How does an antibody grip a patch where greasy and charged side chains sit side by side? This largely helical site on a MarR family transcriptional regulator poses that problem: covering a hydrophobic group is favorable, but covering a polar neighbor strips away water that something must replace.

Target sequence: MAKLTNYQLNTLRAISEGQVMLRGRFDRYWWESTDTLCSAVARRLKSKGLIKTVYLNPVRDRVELTASGFQTIEGANQ

Starting antibody Fv: VH: QVQLVQSGAEVKKPGASVKVSCKAFGYTFTSYATHWVRQAPGQGLEWVGWIGRKHLTPRYAQKFQGRVTMTRDTSISTAYMELSRLRSDDTAVYYCARGAKKDAFIMDSWGQGTMVTVSS VL: DIQMTQSPSSVSASVGDRVTIACQASQYINTNVNWYQQRPGKAPQLLIYKASNLQSGVPSRFSGSGSGTDFTLTINSLQPEDFATYYCQQIDLLPLTFGGGTKLEIK

Here is the predicted structure of the unmutated complex.
Amino acid sequence: MAKLTNYQLNTLRAISEGQVMLRGRFDRYWWESTDTLCSAVARRLKSKGLIKTVYLNPVRDRVELTASGFQTIEGANQ
Amino acid sequence: QVQLVQSGAEVKKPGASVKVSCKAFGYTFTSYATHWVRQAPGQGLEWVGWIGRKHLTPRYAQKFQGRVTMTRDTSISTAYMELSRLRSDDTAVYYCARGAKKDAFIMDSWGQGTMVTVSS
Amino acid sequence: DIQMTQSPSSVSASVGDRVTIACQASQYINTNVNWYQQRPGKAPQLLIYKASNLQSGVPSRFSGSGSGTDFTLTINSLQPEDFATYYCQQIDLLPLTFGGGTKLEIK
């Protein structure tokens, strides 16, 4: 698997530590706590299979790490 | 040959704690993750949690969060699972399992199981 | 959490039969499914990983297929030693979750 940028890794770490990322209309992603958009990094991580979207309600998905995402963080911390 | 050998059966009263050990043989312990899975009598399998290859923060199923601690002693190639504030529905066989090197969530080798009985 | 619905819960079959066990995920999980065999009184053993890959040492009469939400385990030409309970497991999201199991009995 190609190496991730520090930004990509820190995004995975934030999710693993309980920071909530949401997905809404027009495939937009943002951090719930700061209302900060993060769509580009989220789409890249999703295309790599490291995160996925999980139904939350009719207008939003919650983003979660896949098992592969957790494994990627484990490898980077070594 | 890869082998995981677990500690012996335990009988506990409600409110007590139990610590189950899992000693690894035949592989480089620090290169593989360890999972814990339990099975209540006559029931299916339930994942309890895992601890990574290095000193990573372990991850637990939500129902065990706050009551389970997974640790490792790499000097003796041994993983531990400690479950506190035991109740009767914690009665189960507890298995450790090794995660495969190429994918840590493929449990390719299992310990023999440790029966933990919680009764008043 | 991802739920894995396994069917049937039990099946009776004869030696030589073909048996198919189904597992359905509550959401899309690609091919992130493992299959395990648990003989009575024993620990589970890995049969199939990532939906269709046969684990080393497992007889070729076992096979797995599926992607997305629907997965199957097939045993061709059932043998006496195949009496066991079979579990699917999703490995897409934590917590990892197992199906309820399928107990295979010989008539």
């Amino acid at each position: 698997m190609a190496k991730l940028t520090n930004y990509q890794l820190n995004t995975l770490r934030a999710i693993s530590e309980g920071q909530v990322m949401l997905r809404g209309r027009f495939d937009r992603y943002w951090w719930e706590s700061t209302d900060t958009l993060c769509s580009a990094v989220a789409r890249r991580l999703k295309s790599k299979g490291l995160i996925k979207t999980v139904y939350l309600n009719p207008v939003r998905d919650r983003v979660e790490l896949t098992a592969s995402g957790f494994q990627t963080i484990e490898g980077a911390n070594q | 040959q890869v082998q995981l050998v677990q500690s012996g059966a335990e009988v506990k009263k409600p409110g007590a704690s139990v610590k189950v050990s899992c000693k690894a043989f035949g592989y480089t312990f620090t290169s593989y993750a360890t999972h814990w899975v339990r099975q209540a009598p006559g029931q299916g399998l339930e994942w309890v949690g895992w601890i990574g290859r290095k000193h990573l923060t372990p991850r637990y199923a939500q129902k065990f969060q706050g009551r389970v601690t997974m640790t490792r002693d790499t000097s003796i190639s041994t993983a531990y699972m400690e479950l506190s504030r035991l109740r009767s529905d914690d009665t189960a066989v507890y298995y450790c399992a090794r995660g495969a090197k190429k994918d840590a969530f493929i449990m390719d080798s299992w310990g023999q199981g440790t029966m933990v009985t919680v009764s008043s | 959490d991802i739920q894995m619905t396994q069917s049937p819960s039990s099946v009776s079959a004869s030696v030589g039969d073909r048996v198919t066990i189904a597992c359905q995920a509550s959401q899309y999980i690609n091919t992130n499914v493992n299959w395990y065999q648990q003989r009575p009184g024993k620990a589970p053993q890995l049969l199939i990983y990532k939906a269709s890959n046969l684990q080393s040492g497992v007889p070729s009469r076992f096979s797995g297929s599926g992607s997305g939400t629907d997965f199957t385990l097939t045993i061709n030409s059932l043998q006496p030693e195949d009496f066991a309970t079979y579990y699917c497991q999703q490995i897409d999201l934590l917590p990892l979750t197992f199906g309820g199991g399928t107990k295979l009995e010989i008539k």

All structures and binding outcomes here are computed, and none has been tested by experiment. Binder residues are marked HC (heavy chain) or LC (light chain) and numbered sequentially along each chain; unmarked residues belong to the target. Each round alters the baseline, the best design so far.

What does HC R53Y + D103N do to the starting design? HC Arg53 lies against Glu74, forming a salt bridge and a backbone hydrogen bond, while HC Asp103 only grazes Gln71. The result is a large predicted gain, and this becomes the baseline. HC Tyr53 keeps the packing and hydrogen bond without the salt bridge, and HC Asn103 stays peripheral. HC Trp50 and HC Leu56 now meet Phe70, and HC His55 bonds to Glu74, suggesting a better seated CDR-H2 loop.

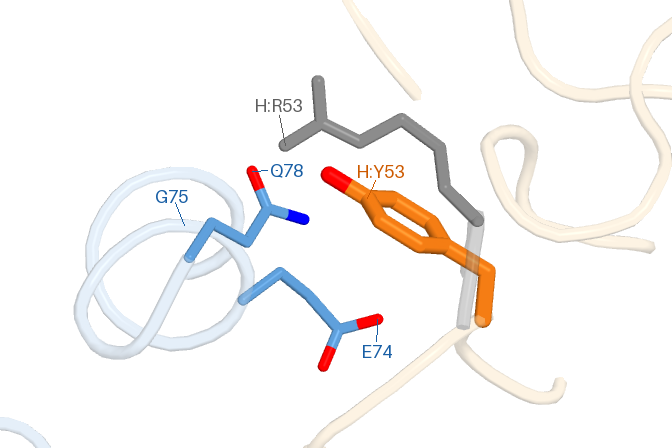
HC R53Y, with the old side chain in gray, the new in orange, and target residues Glu74, Gly75 and Gln78 in blue. Here and below, any dashes link polar atoms that lie close in one sampled model; the text goes by what most predictions agree on, which may be fewer bonds.

How does HC T57K + I106T with LC Y28N fare? Neither HC residue has a steady target contact, and LC Tyr28 now just brushes Lys52. Predicted affinity rises, so all three substitutions carry forward. HC Lys57 rests against Glu17, while the other two positions remain marginal. A positive charge near that glutamate may help, although this round cannot isolate it.

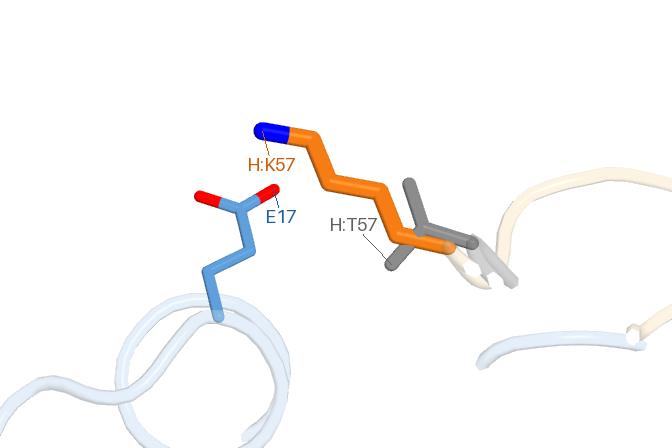
HC T57K beside Glu17.

What follows from HC Y53H with LC N28V? HC Tyr53 packs and hydrogen-bonds with Glu74, and LC Asn28 skims Lys52. The variant is expected to be a weaker binder. HC His53 retains both contacts, and LC Val28 bonds through its backbone to Lys52. However, HC Lys54 releases Ala76 and HC His55 stops packing against Ile73 and Glu74, so the cost may lie in a shifted loop.

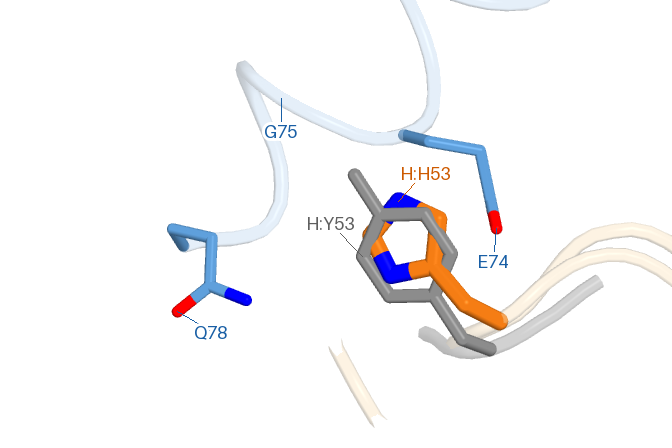
HC Y53H near Glu74, Gly75 and Gln78.

What about HC L56Q + K101R with LC L94N? Both leucines touch Phe70, HC Leu56 also reaches Ile73 and Glu74, and the HC Lys101 backbone bonds to Gln71. Predicted affinity falls sharply. The antibody docks differently, with HC Gln56 against Gly18, HC Arg101 disengaged and LC Asn94 making only glancing contacts. Polar amides probably cover Phe70 poorly, though the three effects cannot be separated.

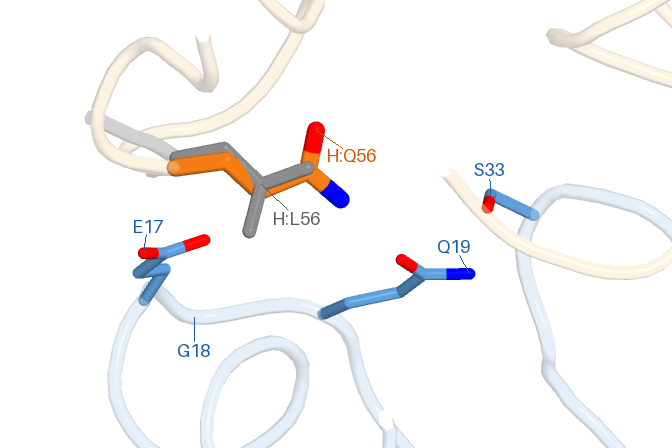
HC L56Q near Glu17, Gly18 and Gln19, with the old binder laid onto the new pose.

What happens with HC Y53R alone, which swaps the ring lying on Glu74 for the original arginine? It brings a predicted loss. The salt bridge returns, but HC Lys54 loses its bond to Ala76, and HC His55 loses its Ile73 contact and Glu74 bond. In this baseline, the fit of the neighbors seems to outweigh an added charge pair.

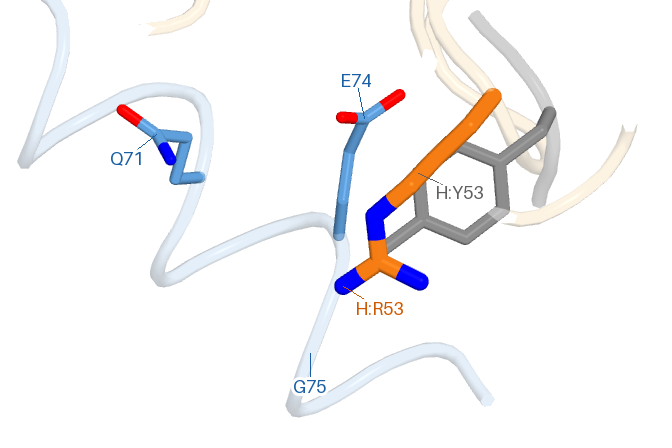
HC Y53R near Gln71, Glu74 and Gly75.

How does the design respond to LC D92G, at an aspartate that forms a salt bridge with Lys52? The predicted loss is large, and the antibody can no longer be placed reliably on the target. The charge pair likely anchors the light chain, and glycine may also loosen its loop.

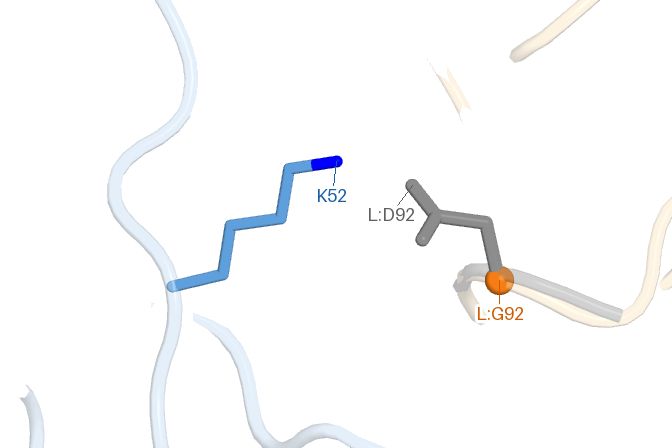
LC D92G and Lys52, with the variant laid onto the earlier design's pose.

What does HC A104M change? The alanine, in CDR-H3, touches Gln71 and bonds to it through the backbone. This variant is expected to be a stronger binder and becomes the baseline. HC Met104 preserves those contacts and also reaches Phe70 and Glu74. Its long, flexible side chain plausibly covers helix surface that alanine leaves open.

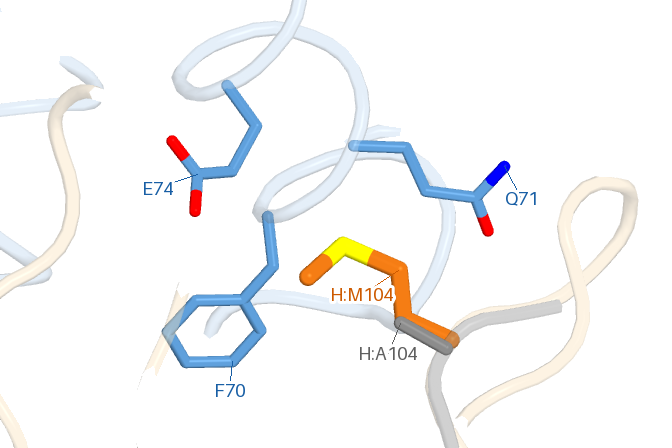
HC A104M among Phe70, Gln71 and Glu74.

Where does HC Y53R + H55V + M104I lead? All three original residues touch Glu74; HC His55 also contacts Ile73 and Ala76, and HC Met104 contacts Phe70 and Gln71. Predicted affinity is about the same, and the baseline stays. HC Arg53 and HC Val55 still hold Glu74, HC Ile104 lies against Ala67 and Gln71, and several hydrogen bonds disappear. The contacts do not explain why this is tolerated.

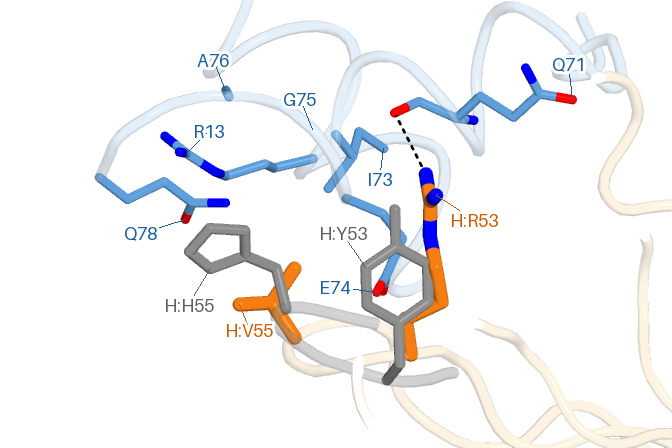
HC Y53R + H55V near Ile73, Glu74 and Ala76.

What comes of HC Y53H + K54L with LC L93N? Both HC residues bond to Glu74, HC Lys54 also bonds to the Ala76 backbone, and LC Leu93 leans on Lys52. A much weaker binder is expected. The Glu74 bonds survive, but HC Leu54 forgoes Ala76 and LC Asn93 leaves Lys52. Backbone bonds from HC Met104 to Gln71 and LC Asn28 to Lys52 also vanish, suggesting that both chains are unsettled.

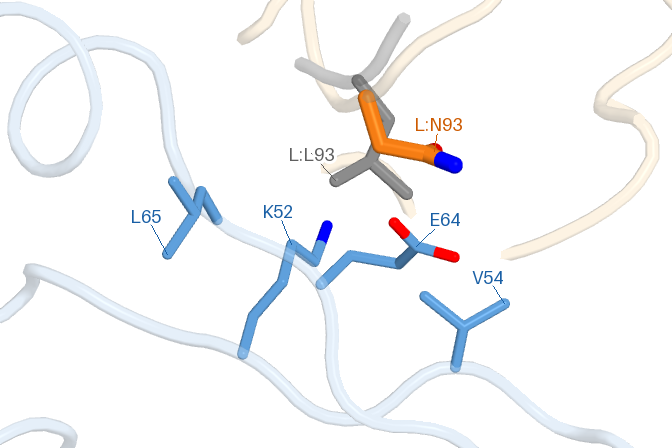
LC L93N near Lys52, Val54 and Glu64.

And HC Y53P with LC N28V + L93A? The tyrosine sits on Glu74, and both LC residues contact Lys52. Predicted binding is essentially unchanged, so the baseline holds. HC Pro53 still touches Glu74 but, lacking an amide hydrogen, loses the backbone bond, and LC Ala93 meets Glu64. New salt bridges, HC Arg59 to Glu64 and LC Asp1 to Arg62, may offset the contacts lost along CDR-H2.

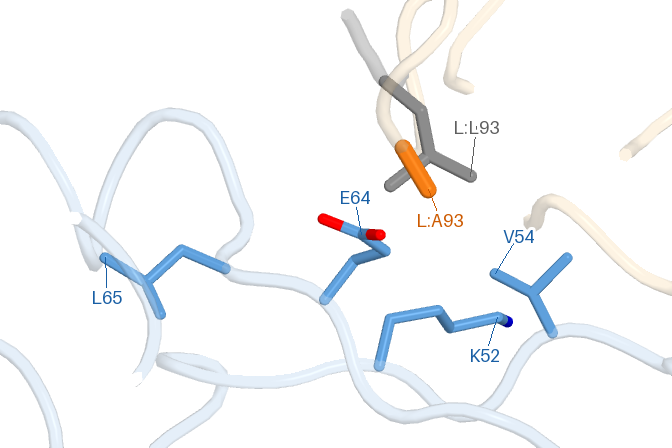
LC L93A near Lys52, Val54 and Glu64.

What is the effect of HC W50Q + F105M? Both aromatic rings rest on Phe70, and HC Phe105 also covers Thr66 and Ala67. Predicted affinity falls steeply. HC Gln50 makes no lasting contact, and HC Met105 gives up Thr66. Although HC Arg59 moves against Phe70, it probably cannot replace the packing of two rings.

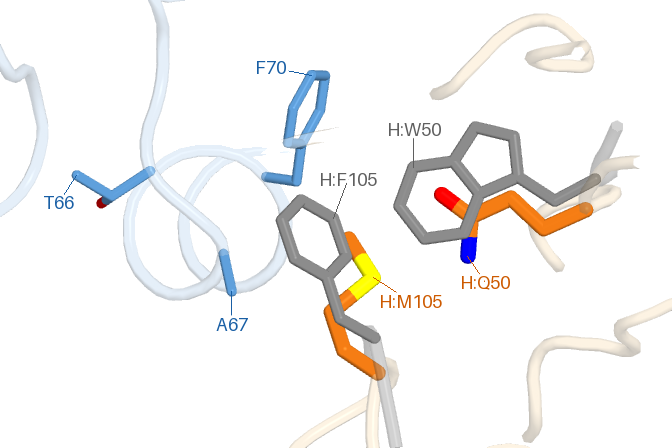
HC W50Q + F105M around Thr66, Ala67 and Phe70.

How does CDR-H3 take HC N103I + M104Y + F105M? HC Asn103 hardly meets the target, while the other two together cover Thr66, Ala67, Phe70, Gln71 and Glu74. The answer is a large predicted loss. HC Ile103 stays marginal and HC Tyr104 bonds to the target backbone, but HC Met105 retains only Ala67 and HC His55 loses contacts. Losing the HC Phe105 ring may again matter, though no round tests that alone.

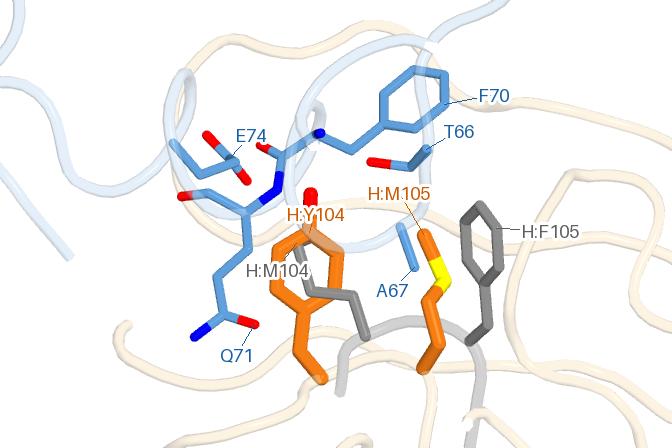
HC M104Y + F105M near Ala67, Phe70, Gln71 and Glu74.

What if HC M104H alone replaces the methionine spanning Phe70, Gln71 and Glu74? Predicted affinity falls a long way. HC His104 keeps Gln71 and Glu74 but misses Phe70, and bonds from HC Arg59 to Ser16 and HC Lys101 to Gln71 disappear. The isoleucine variant tolerates those same losses, so the cause may instead be a rigid, polar ring in a spot suited to nonpolar chains.

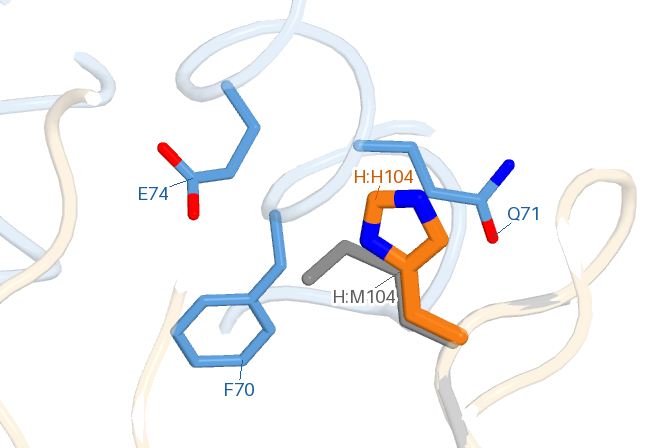
HC M104H among Phe70, Gln71 and Glu74.

What does HC H55I do, given that the histidine touches Ile73 and hydrogen-bonds with Glu74 and Ala76? Predicted affinity holds roughly level, and the baseline is retained. HC Ile55 keeps the backbone bond to Glu74 and nestles against Arg13 and Ile73. That packing may compensate for leaving Ala76.

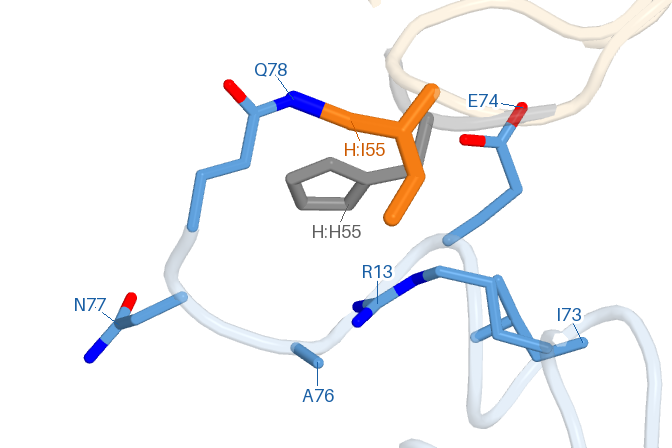
HC H55I near Arg13, Ile73, Glu74 and Ala76.

How does HC H55V + L56R compare? Both original residues contact Ile73 and Glu74, and the leucine also covers Phe70. This is expected to be a far weaker binder. HC Val55 stays engaged, but HC Arg56 finds no stable partner. Since the same valine is tolerated in an earlier combination, the likelier cause is putting a charge where leucine covers hydrophobic surface.

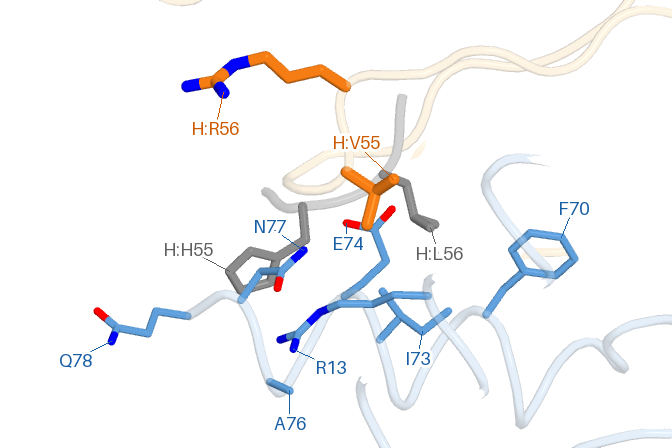
HC H55V + L56R near Phe70, Ile73 and Glu74.

The best design overall carries HC R53Y + T57K + D103N + A104M + I106T and LC Y28N. Its interface is modelled with confidence, and it shows a large predicted gain over the start.

Final sequence: VH: QVQLVQSGAEVKKPGASVKVSCKAFGYTFTSYATHWVRQAPGQGLEWVGWIGYKHLKPRYAQKFQGRVTMTRDTSISTAYMELSRLRSDDTAVYYCARGAKKNMFTMDSWGQGTMVTVSS VL: DIQMTQSPSSVSASVGDRVTIACQASQNINTNVNWYQQRPGKAPQLLIYKASNLQSGVPSRFSGSGSGTDFTLTINSLQPEDFATYYCQQIDLLPLTFGGGTKLEIK

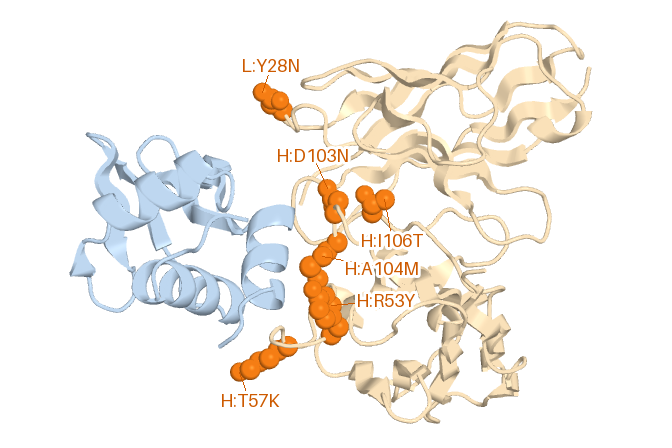
The final complex, with the target in pale blue, the binder in pale orange and side chains that differ from the start as orange spheres.

The predictions favor a binder that surrounds Phe70 with hydrophobic side chains: aromatic HC Trp50 and HC Phe105, aliphatic HC Leu56 and LC Leu94, and flexible HC Met104. The polar neighbors are best met by backbone hydrogen bonds, from HC positions 53 to 56 for Glu74 and from CDR-H3 for Gln71, while Lys52 calls for the negative charge of LC Asp92. Tyrosine is preferred to arginine at HC position 53 in direct comparison, though some combinations tolerate other residues, and HC position 55 accepts a branched nonpolar side chain. The models argue against polar or charged replacements around Phe70, against removing the charge partner of Lys52, and against adding a salt bridge at the expense of a loop's other contacts.